# Designing a nanobody against a SnoaL-like protein

The target is a SnoaL-like domain-containing protein from Nocardiaceae. Its site combines largely hydrophobic strands, a short stretch of helix and neighbouring loops.

Target sequence: MSEITHADVVYGVQTAIAMYTQALDTGRTDDIVATFGAEATSEIDGVGTFQGHDALQEVYAGMVPTAPQRHLVGNIVITSWTAGEAAATSDLVFLLRGENGWAVQLLGRYEDVLVRDGDAWLFRSRKLSLTM

Starting nanobody: QVQLVESGGGSVQPGGSLRLSCVVSGYTSSFLNKGWFRQVPGKGLEWVSGIYNSIGEAYYADSVKGRFTISQDNAKNTVYLQMNSLKPEDTAMYYCAAILGSNIRSPVSAYWGKGTQVTVSS

This is the structural model for those sequences.
């Protein structure tokens, strides 16, 4: 196997974040859970902390959208990395669309730890904090 | 953090009116969606009404449409439930919720108040 570079880690982390985000906005609960390792945690401000695929499935099934929505995630910074593990922070803008167009619903910040599993990077932990 | 305090509950006769208030405090209070849920002892939680804060749209359970109105006053960080034409079956503990996601009917992603009792009886 080729040596993992910083660029490989950045790409893998960004891909995992995008897959989670698009699955969330389209109500694909199984795909959300698949971005997490088997024993991973998701800590969601205002909701709680959930560990393991069964708990994650239950909480994310309750978040299937009922209005058009978009999570936009940016300012992704890899704060530490090895060939097998990475930590990242990022910013969230959550938008809803009503009859009069799109509006900002909330702002947040993610703190993530990911672990490499083959060619994929999976969340070991994901923490959402509200900033607004 | 986010805290919700309900008030305005009480006892009324059938056909009466009550206005519930929920004061939301915390740095994100003006941006969260808000809702009202109710629970009769020994029964499950029932969604009553919700309002999408950012887009201003309000929705209601079929059992309360035309009788209840949800509204918000962002200057006071307060959400209201005006309850008219009250029926004995509206008797319940009413809970205010501040909801993160777009699913205003789901209790999963919400901050909760402690509730206020509404009793409709002769």
């Amino acid at each position: 196997m080729s040596e993992i570079t910083h660029a490989d880690v950045v790409y893998g982390v960004q891909t995992a974040i995008a897959m989670y985000t698009q699955a969330l906005d389209t109500g694909r609960t199984d795909d959300i859970v698949a971005t997490f390792g088997a024993e991973a945690t998701s800590e969601i401000d205002g909701v709680g902390t959930f560990q393991g695929h069964d708990a994650l499935q239950e909480v994310y099934a309750g978040m299937v959208p009922t209005a058009p929505q978009r999570h936009l995630v940016g300012n992704i910074v890899i704060t530490s990395w090895t060939a097998g593990e990475a930590a990242a922070t990022s910013d969230l803008v959550f938008l809803l669309r009503g009859e009069n167009g799109w509006a900002v619903q909330l702002l947040g910040r993610y703190e993530d730890v990911l672990v490499r599993d083959g060619d994929a990077w999976l969340f070991r932990s994901r923490k959402l904090s509200l900033t607004m | 953090q986010v805290q919700l305090v309900e008030s305005g509950g009480g006892s009324v006769q059938p056909g009466g009116s009550l206005r519930l208030s929920c004061v939301v405090s915390g740095y994100t209070s003006s941006f969260l969606n808000k809702g009202w849920f109710r629970q009769v002892p020994g029964k499950g939680l029932e969604w009553v009404s919700g309002i999408y804060n950012s887009i201003g749209e309000a929705y209601y359970a079929d059992s309360v449409k035309g009788r209840f109105t949800i509204s918000q006053d962002n200057a006071k960080n307060t959400v209201y439930l005006q309850m008219n034409s009250l029926k004995p079956e509206d008797t319940a503990m009413y809970y205010c919720a501040a909801i993160l996601g777009s699913n205003i009917r789901s209790p999963v992603s919400a901050y909760w108040g402690k509730g206020t009792q509404v009793t409709v009886s002769s």

All structures and outcomes here are computed, with no binding measurements behind them. Numbering is sequential along each chain and follows no antibody scheme. Mutations are always in the binder, and each variant is built on and compared with the incumbent, the best design so far.

## The target helix and binder CDR3

Problem 1. Binder Ser109 rests against target Met63. True or false: the S109K variant and the starting design are predicted to bind about equally.

Solution. False; the variant is predicted to bind far worse and has no reliable pose. A long, charged lysine probably fits poorly beside the methionine. The starting design stays.

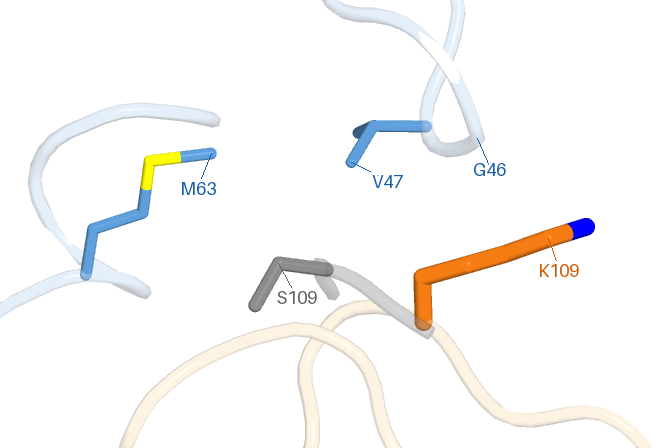
S109K near target Gly46, Val47 and Met63, with the old side chain gray, the new one orange and target residues blue. Only one of the repeated predictions is pictured each time, with dashes for its possible hydrogen bonds; the discussion ignores those that don't recur across predictions.

Problem 2. Binder Thr28 touches target Leu130, and binder Ser109 touches target Met63. Binder Asn103 lies against target Thr66 and hydrogen-bonds to the backbone of target Val64. If T28S, N103H and S109A are made, does predicted binding suffer?

Solution. No, predicted binding improves greatly, and this becomes the incumbent. Ser28 only grazes target Met132, His103 settles on target Gly62 and Met63, and Ala109 keeps the Met63 contact. A flat ring and a methyl group may suit this nonpolar helix surface, though no single mutation can be credited.

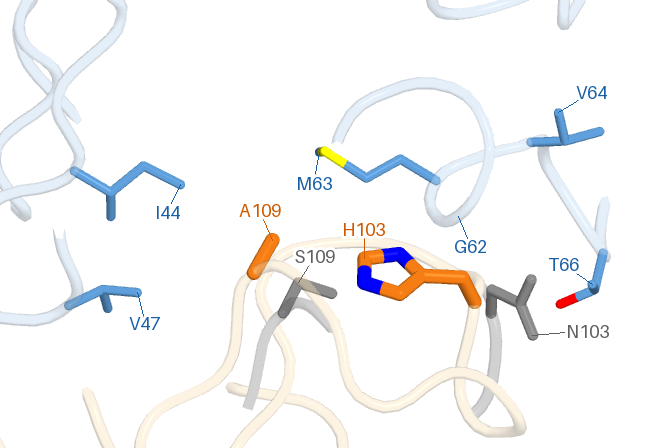
N103H and S109A near target Gly62, Met63, Val64 and Thr66.

## The target strands and nearby loops

Problem 3. Binder Asn53 just brushes target Gln105. Does the N53T variant enhance modelled binding?

Solution. Yes, it enhances modelled binding and is carried forward. Thr53 hydrogen-bonds to target Gln105, while binder Leu32 gains contact with target Leu130. The branched threonine may help by placing its hydroxyl well or by settling the surrounding loops.

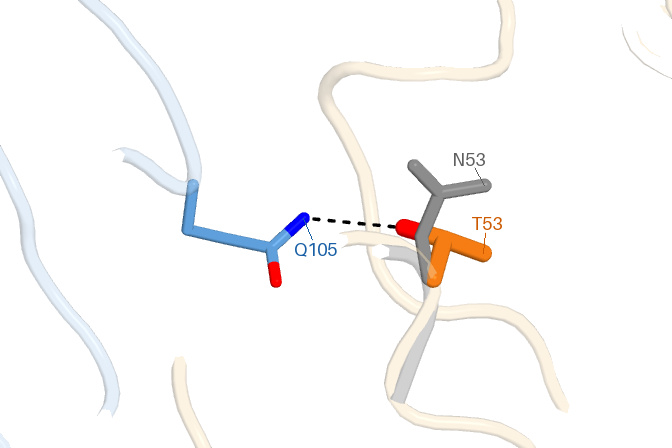
N53T beside target Gln105.

Problem 4. Binder Tyr27 leans on target Met132, which binder Ser28 grazes, and binder Asn33 contacts and hydrogen-bonds to target Gln105. What do Y27V, S28V and N33Q do to predicted affinity?

Solution. They reduce predicted affinity sharply and are dropped. No dependable pose emerges, so contacts cannot identify the cause. One possibility is that glutamine is too long to preserve the bond to target Gln105.

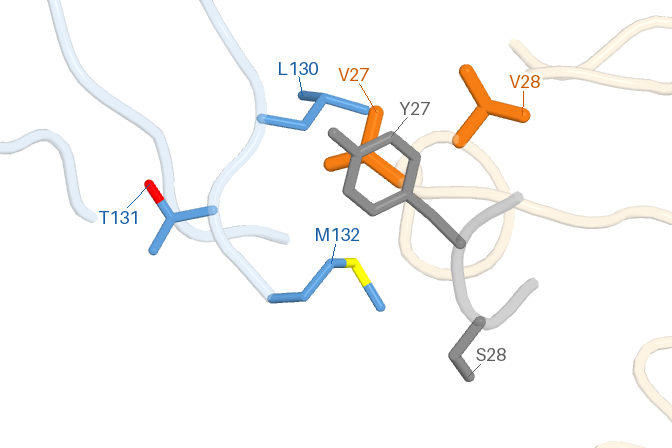
Y27V and S28V laid onto the earlier design's pose, near target Leu130, Thr131 and Met132.

Problem 5. Binder Phe31 contacts target Gln105 and Leu106; binder Ser102 hydrogen-bonds to target Thr66 and Gln69; binder Tyr111 bonds to the backbone of target Asp45 and covers target Gly46, Val47 and Leu130. Does a variant with F31Y, S102T and Y111V gain or lose computed affinity?

Solution. It loses computed affinity, so the incumbent stands. Tyr31 adds a bond to the backbone of target Thr131 and Thr102 keeps serine's bonds, but Val111 retains only target Gly46. Losing the reach of Tyr111 plausibly outweighs the gains, although the mutations are not separated.

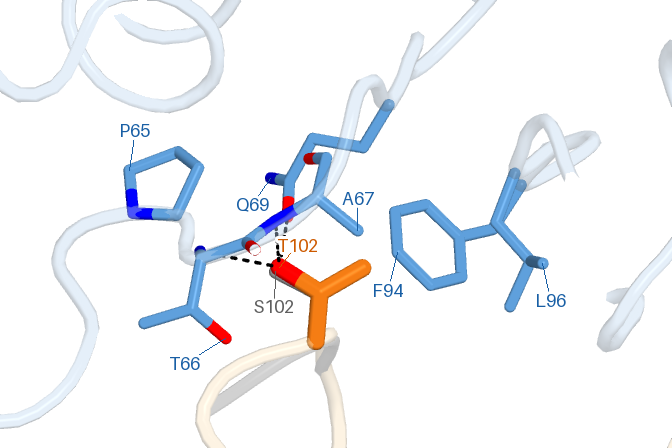
S102T among target Thr66, Ala67, Gln69 and Leu96.

## The centre of CDR3

Problem 6. Binder Leu100 nestles against target Ile44 and Leu130, while binder Ser102 bonds to target Thr66 and Gln69. True or false: a variant with L100F and S102K is expected to bind about as well as the incumbent.

Solution. False; it is expected to bind far worse and is discarded. It cannot be placed with confidence. Both side chains grow, so crowding at either position could be responsible.

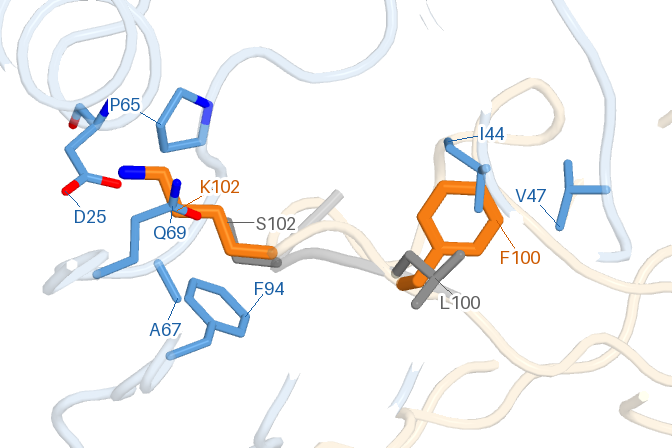
L100F and S102K laid onto the earlier design's pose, near target Ile44, Val47, Gln69 and Phe94.

Problem 7. Binder Ser102 touches target Ala67 and hydrogen-bonds to target Gln69 and the backbone of target Thr66; its own backbone also bonds to that threonine. Would predicted binding suffer with S102A?

Solution. Yes, predicted binding suffers greatly, and serine stays. Ala102 keeps only the bond from its own backbone to target Thr66. Since alanine is serine without the hydroxyl, that group very likely anchors CDR3 to the target loop.

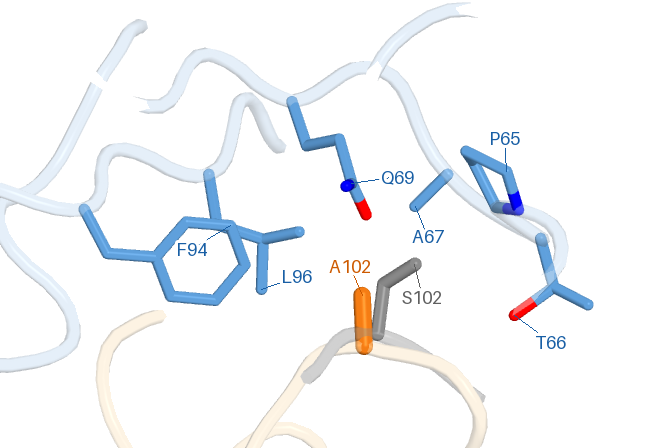
S102A beside target Thr66, Ala67 and Gln69.

Problem 8. Binder Ser28 and Arg105 lightly touch target Met132 and Thr66, respectively, and binder His103 lies on target Gly62 and Met63. Do S28T, H103N and R105P enhance modelled binding?

Solution. No, they greatly reduce modelled binding and are not kept. Thr28 regains target Leu130, Asn103 bonds again to the backbone of target Val64, and Pro105 stays peripheral. Binder Leu32 and Tyr111 both lose target Leu130, so Thr28 may displace better contacts, though proline could also distort CDR3.

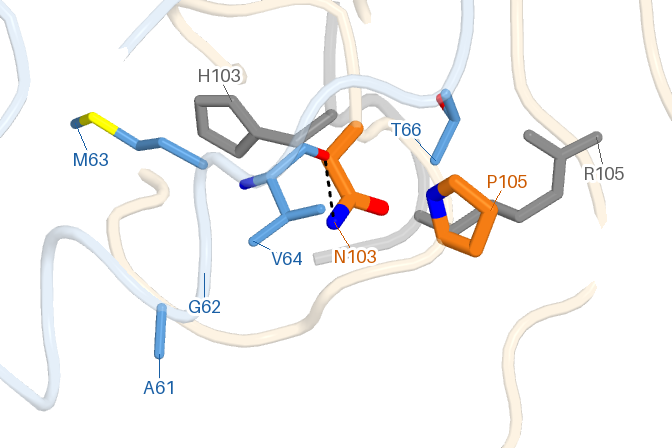
H103N and R105P near target Gly62, Met63, Val64 and Thr66.

Problem 9. Binder Leu100 presses on target Ile44 and Leu130, whereas binder Ile104 hardly reaches target Thr66. What do L100I and I104V do to predicted affinity?

Solution. They lower predicted affinity, leaving the incumbent in place. Val104 remains marginal, and Ile100 merely skims a hydrophobic patch that includes target Ile44, Val47 and Leu106. Branching nearer the backbone probably fills this space less well, although I104V may contribute.

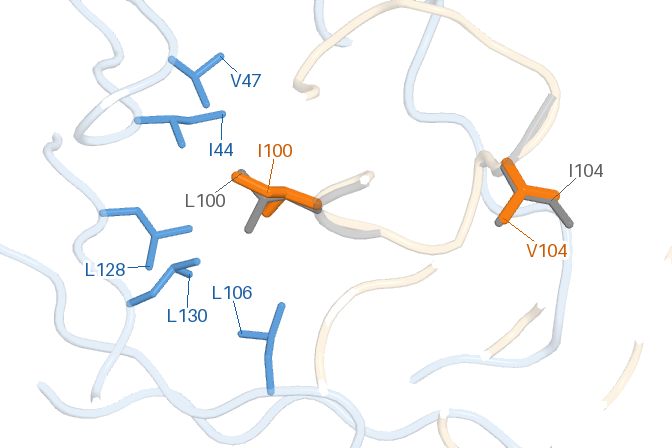
L100I and I104V with target Ile44, Val47, Leu106, Leu128 and Leu130.

## CDR2 and the helix edge

Problem 10. Binder Ser30 grazes target Gln105, binder Thr53 hydrogen-bonds to it, and binder Ser106 bonds to the backbone of target Gly62. Does a variant with S30G, T53I and S106F gain or lose computed affinity?

Solution. It loses much of its computed affinity and is set aside. Gly30 and Ile53 make no lasting contact, and Phe106 only brushes target Gly62 and Thr66. Each mutation removes a hydroxyl, and the lost bonds apparently go uncompensated by packing.

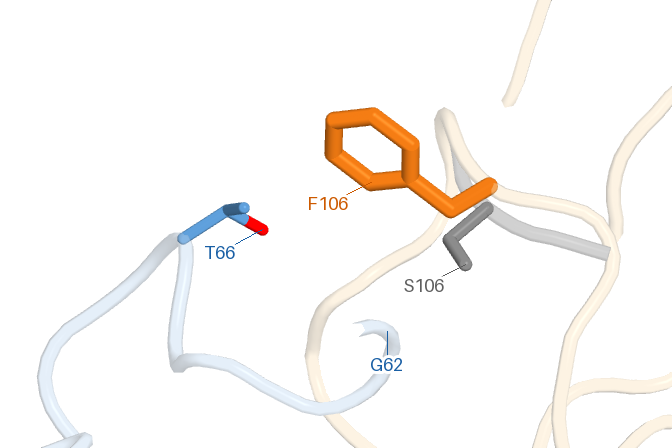
S106F near target Gly62 and Thr66.

Problem 11. Binder Asn33 and Ser54 hydrogen-bond to target Gln105, and binder His103 covers target Gly62 and Met63. True or false: N33S, S54F and H103N leave predicted binding about the same.

Solution. False; predicted binding is far worse, and the incumbent holds. Ser33 still bonds to target Gln105, but Phe54 does not, and binder Phe31 loses its backbone bond there. Asn103 trades the helix for target Thr66. Loosening at both places may explain the decline.

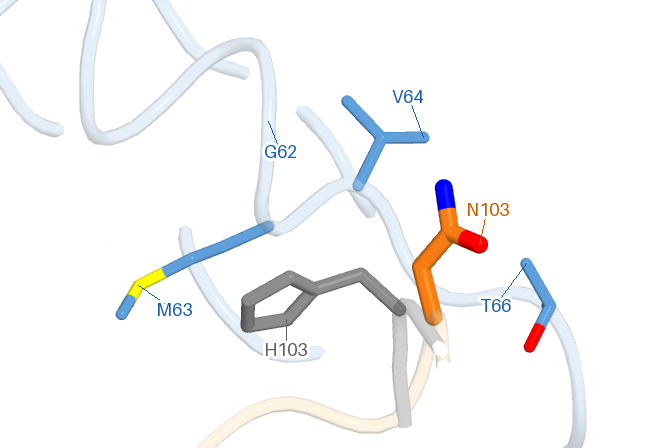
H103N beside target Gly62, Met63, Val64 and Thr66.

Problem 12. Binder Tyr52 hydrogen-bonds to target Thr66 and lies against target Ala67 and Leu96. Binder His103 rests on the helix, where binder Ser106 bonds to target Gly62. Would modelled binding suffer with Y52R, H103Y and S106Y?

Solution. Yes, modelled binding suffers severely, and none is kept. Without a trustworthy pose the cause is uncertain, but arginine may forfeit aromatic packing while the new tyrosines crowd the helix.

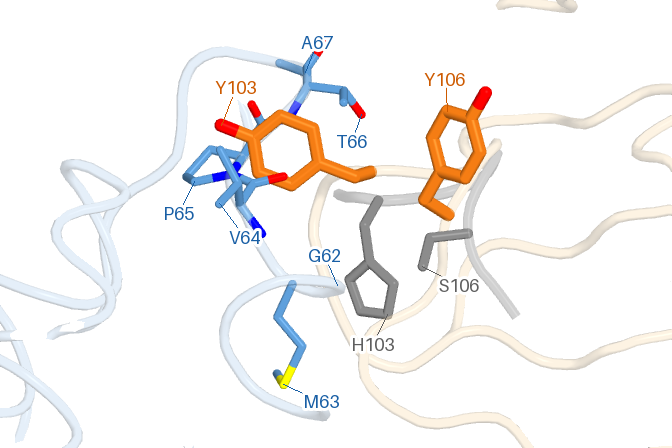
H103Y and S106Y laid onto the earlier design's pose, near target Gly62, Met63 and Thr66.

Problem 13. Binder Ser106 bonds to the backbone of target Gly62, and binder Val108 sits on target Val59 and Gly62. Do S106D and V108Y enhance predicted binding?

Solution. No, predicted binding falls steeply, and the variant, which has no reliable pose, is dropped. Charged aspartate cannot donate a hydrogen bond to a backbone carbonyl, and tyrosine may be too bulky here; either could be the cause.

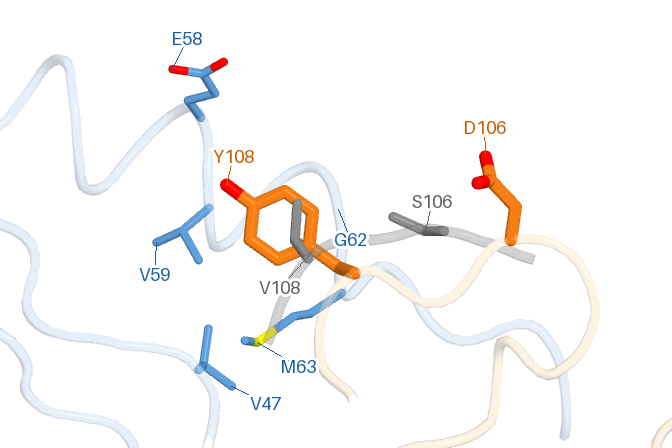
V108Y and S106D near target Glu58, Val59, Gly62 and Met63.

## CDR1 and CDR3 across the site

Problem 14. Binder Tyr27 contacts target Met132, and binder Asn33 both touches and hydrogen-bonds to target Gln105. What do Y27V and N33T do to computed affinity?

Solution. They raise computed affinity, giving a new incumbent. Val27 scarcely reaches target Met132, while Thr33 keeps the bond to target Gln105. Binder Leu32 now pairs backbone to backbone with that glutamine, and binder Phe31 gains target Val104 and Leu107. Binder Phe31, Thr53 and Ser54 give up their bonds to the glutamine, so closer seating of CDR1 along the strand probably matters more than those bonds. Y27V also appears in Problem 4, which suggests that its companions there caused the loss.

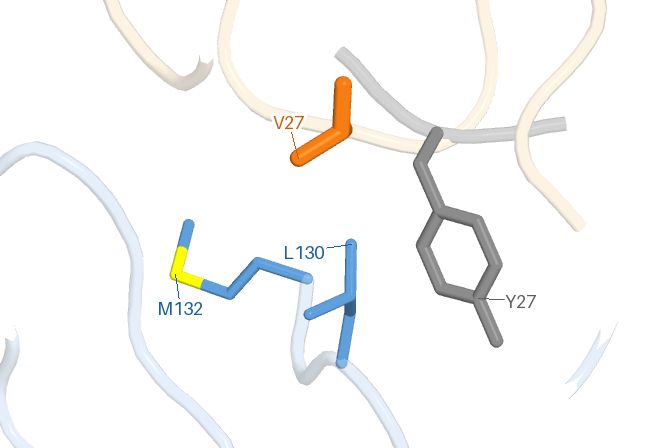
Y27V near target Leu130 and Met132.

Problem 15. Binder Ser102 now hydrogen-bonds to target Thr66, Ala67 and Gln69, and binder Ser106 to target Gly62. Does a variant with S102D and S106G gain or lose predicted affinity?

Solution. It loses predicted affinity heavily and is rejected. No convincing pose forms. Aspartate probably buries a charge where a donor is needed, while glycine removes a hydroxyl and may loosen the loop.

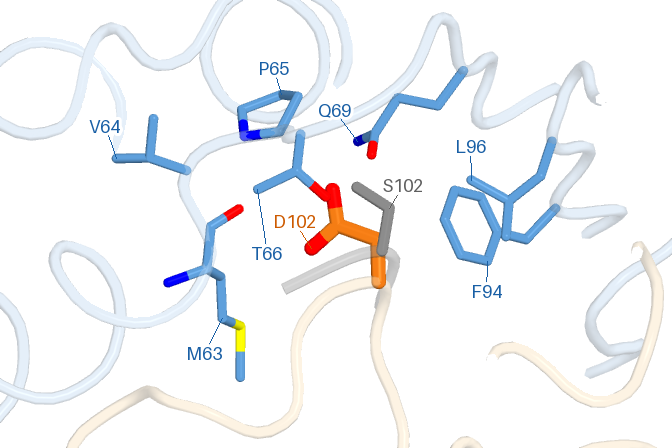
S102D among target Pro65, Thr66, Gln69 and Phe94.

Problem 16. Binder Leu100 fits against target Ile44 and Leu106, with its backbone bonded to target Gln105. True or false: the L100W variant and the incumbent are expected to bind about equally.

Solution. False; the variant is expected to bind far worse, so leucine stays. The pose becomes uncertain, probably because tryptophan overfills the space. Together with the phenylalanine and isoleucine variants, this suggests that shape matters here as well as hydrophobicity.

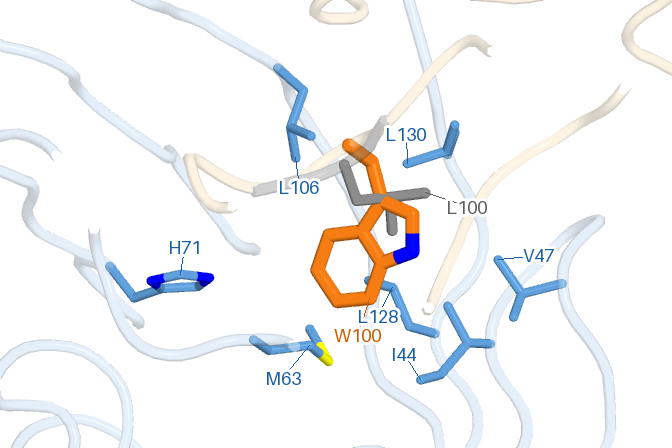
L100W among target Ile44, Val47, Leu106 and Leu130.

Problem 17. Binder Ser28 has no persistent target contact, and binder Ala110 just grazes target Val47. Would predicted binding suffer with S28T and A110H?

Solution. Yes, predicted binding suffers greatly, and the incumbent remains. His110 stays marginal and Thr28 meets target Leu130, while binder Phe31 loses target Val104, Leu106 and Leu107. As in Problem 8, threonine may shift CDR1 out of place, though it is never tested alone.

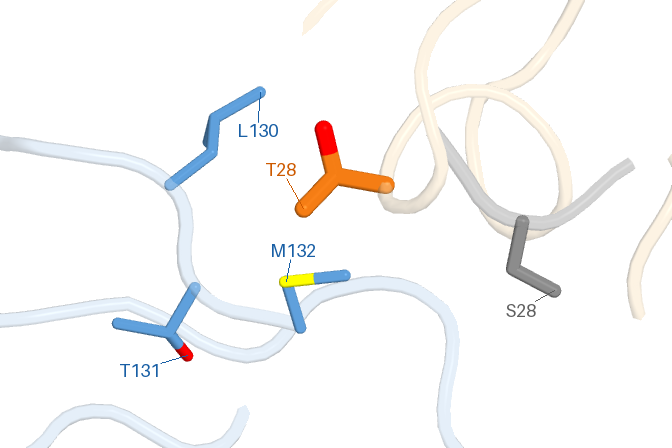
S28T near target Leu130, Thr131 and Met132, with the old binder laid onto the new pose.

## The whole interface

The best design is the variant from Problem 14, carrying Y27V, T28S, N33T, N53T, N103H and S109A. It is predicted to bind far better than the start, with a confidently modelled interface.

Final sequence: QVQLVESGGGSVQPGGSLRLSCVVSGVSSSFLTKGWFRQVPGKGLEWVSGIYTSIGEAYYADSVKGRFTISQDNAKNTVYLQMNSLKPEDTAMYYCAAILGSHIRSPVAAYWGKGTQVTVSS

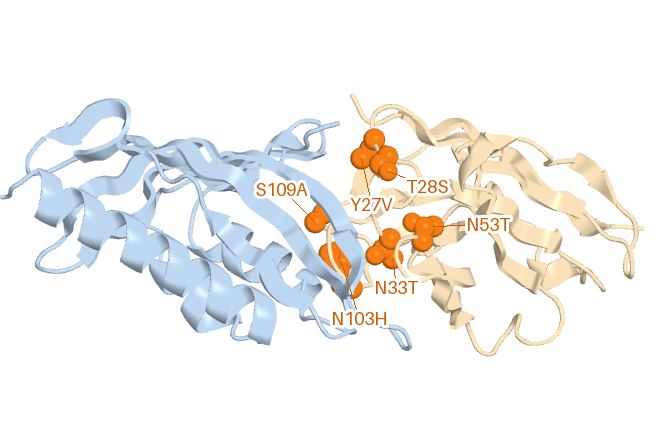
The final complex, with the target pale blue, the binder pale orange and side chains that differ from the start as orange spheres.

Along the target strand around Gln105, the predictions favor a closely seated CDR1, with aromatic Phe31, backbone pairing by Leu32 and a compact polar Thr33. In CDR2, Tyr52 supplies a ring and a hydroxyl beside target Thr66.

In CDR3, the clearest preferences are leucine at 100 for the hydrophobic patch and serine at 102 for target Thr66 and Gln69. The target helix appears to suit binder His103, a small donor at 106 and compact nonpolar residues at 108 and 109, while binder Tyr111 spans target Asp45, Val47 and Leu130. Most of these latter preferences rest on combined mutations.

The predictions favor avoiding large rings at binder position 100, loss of the hydroxyl at 102 and lysine at 109. More tentatively, they also disfavor threonine at binder position 28 and added bulk or charge against the target helix.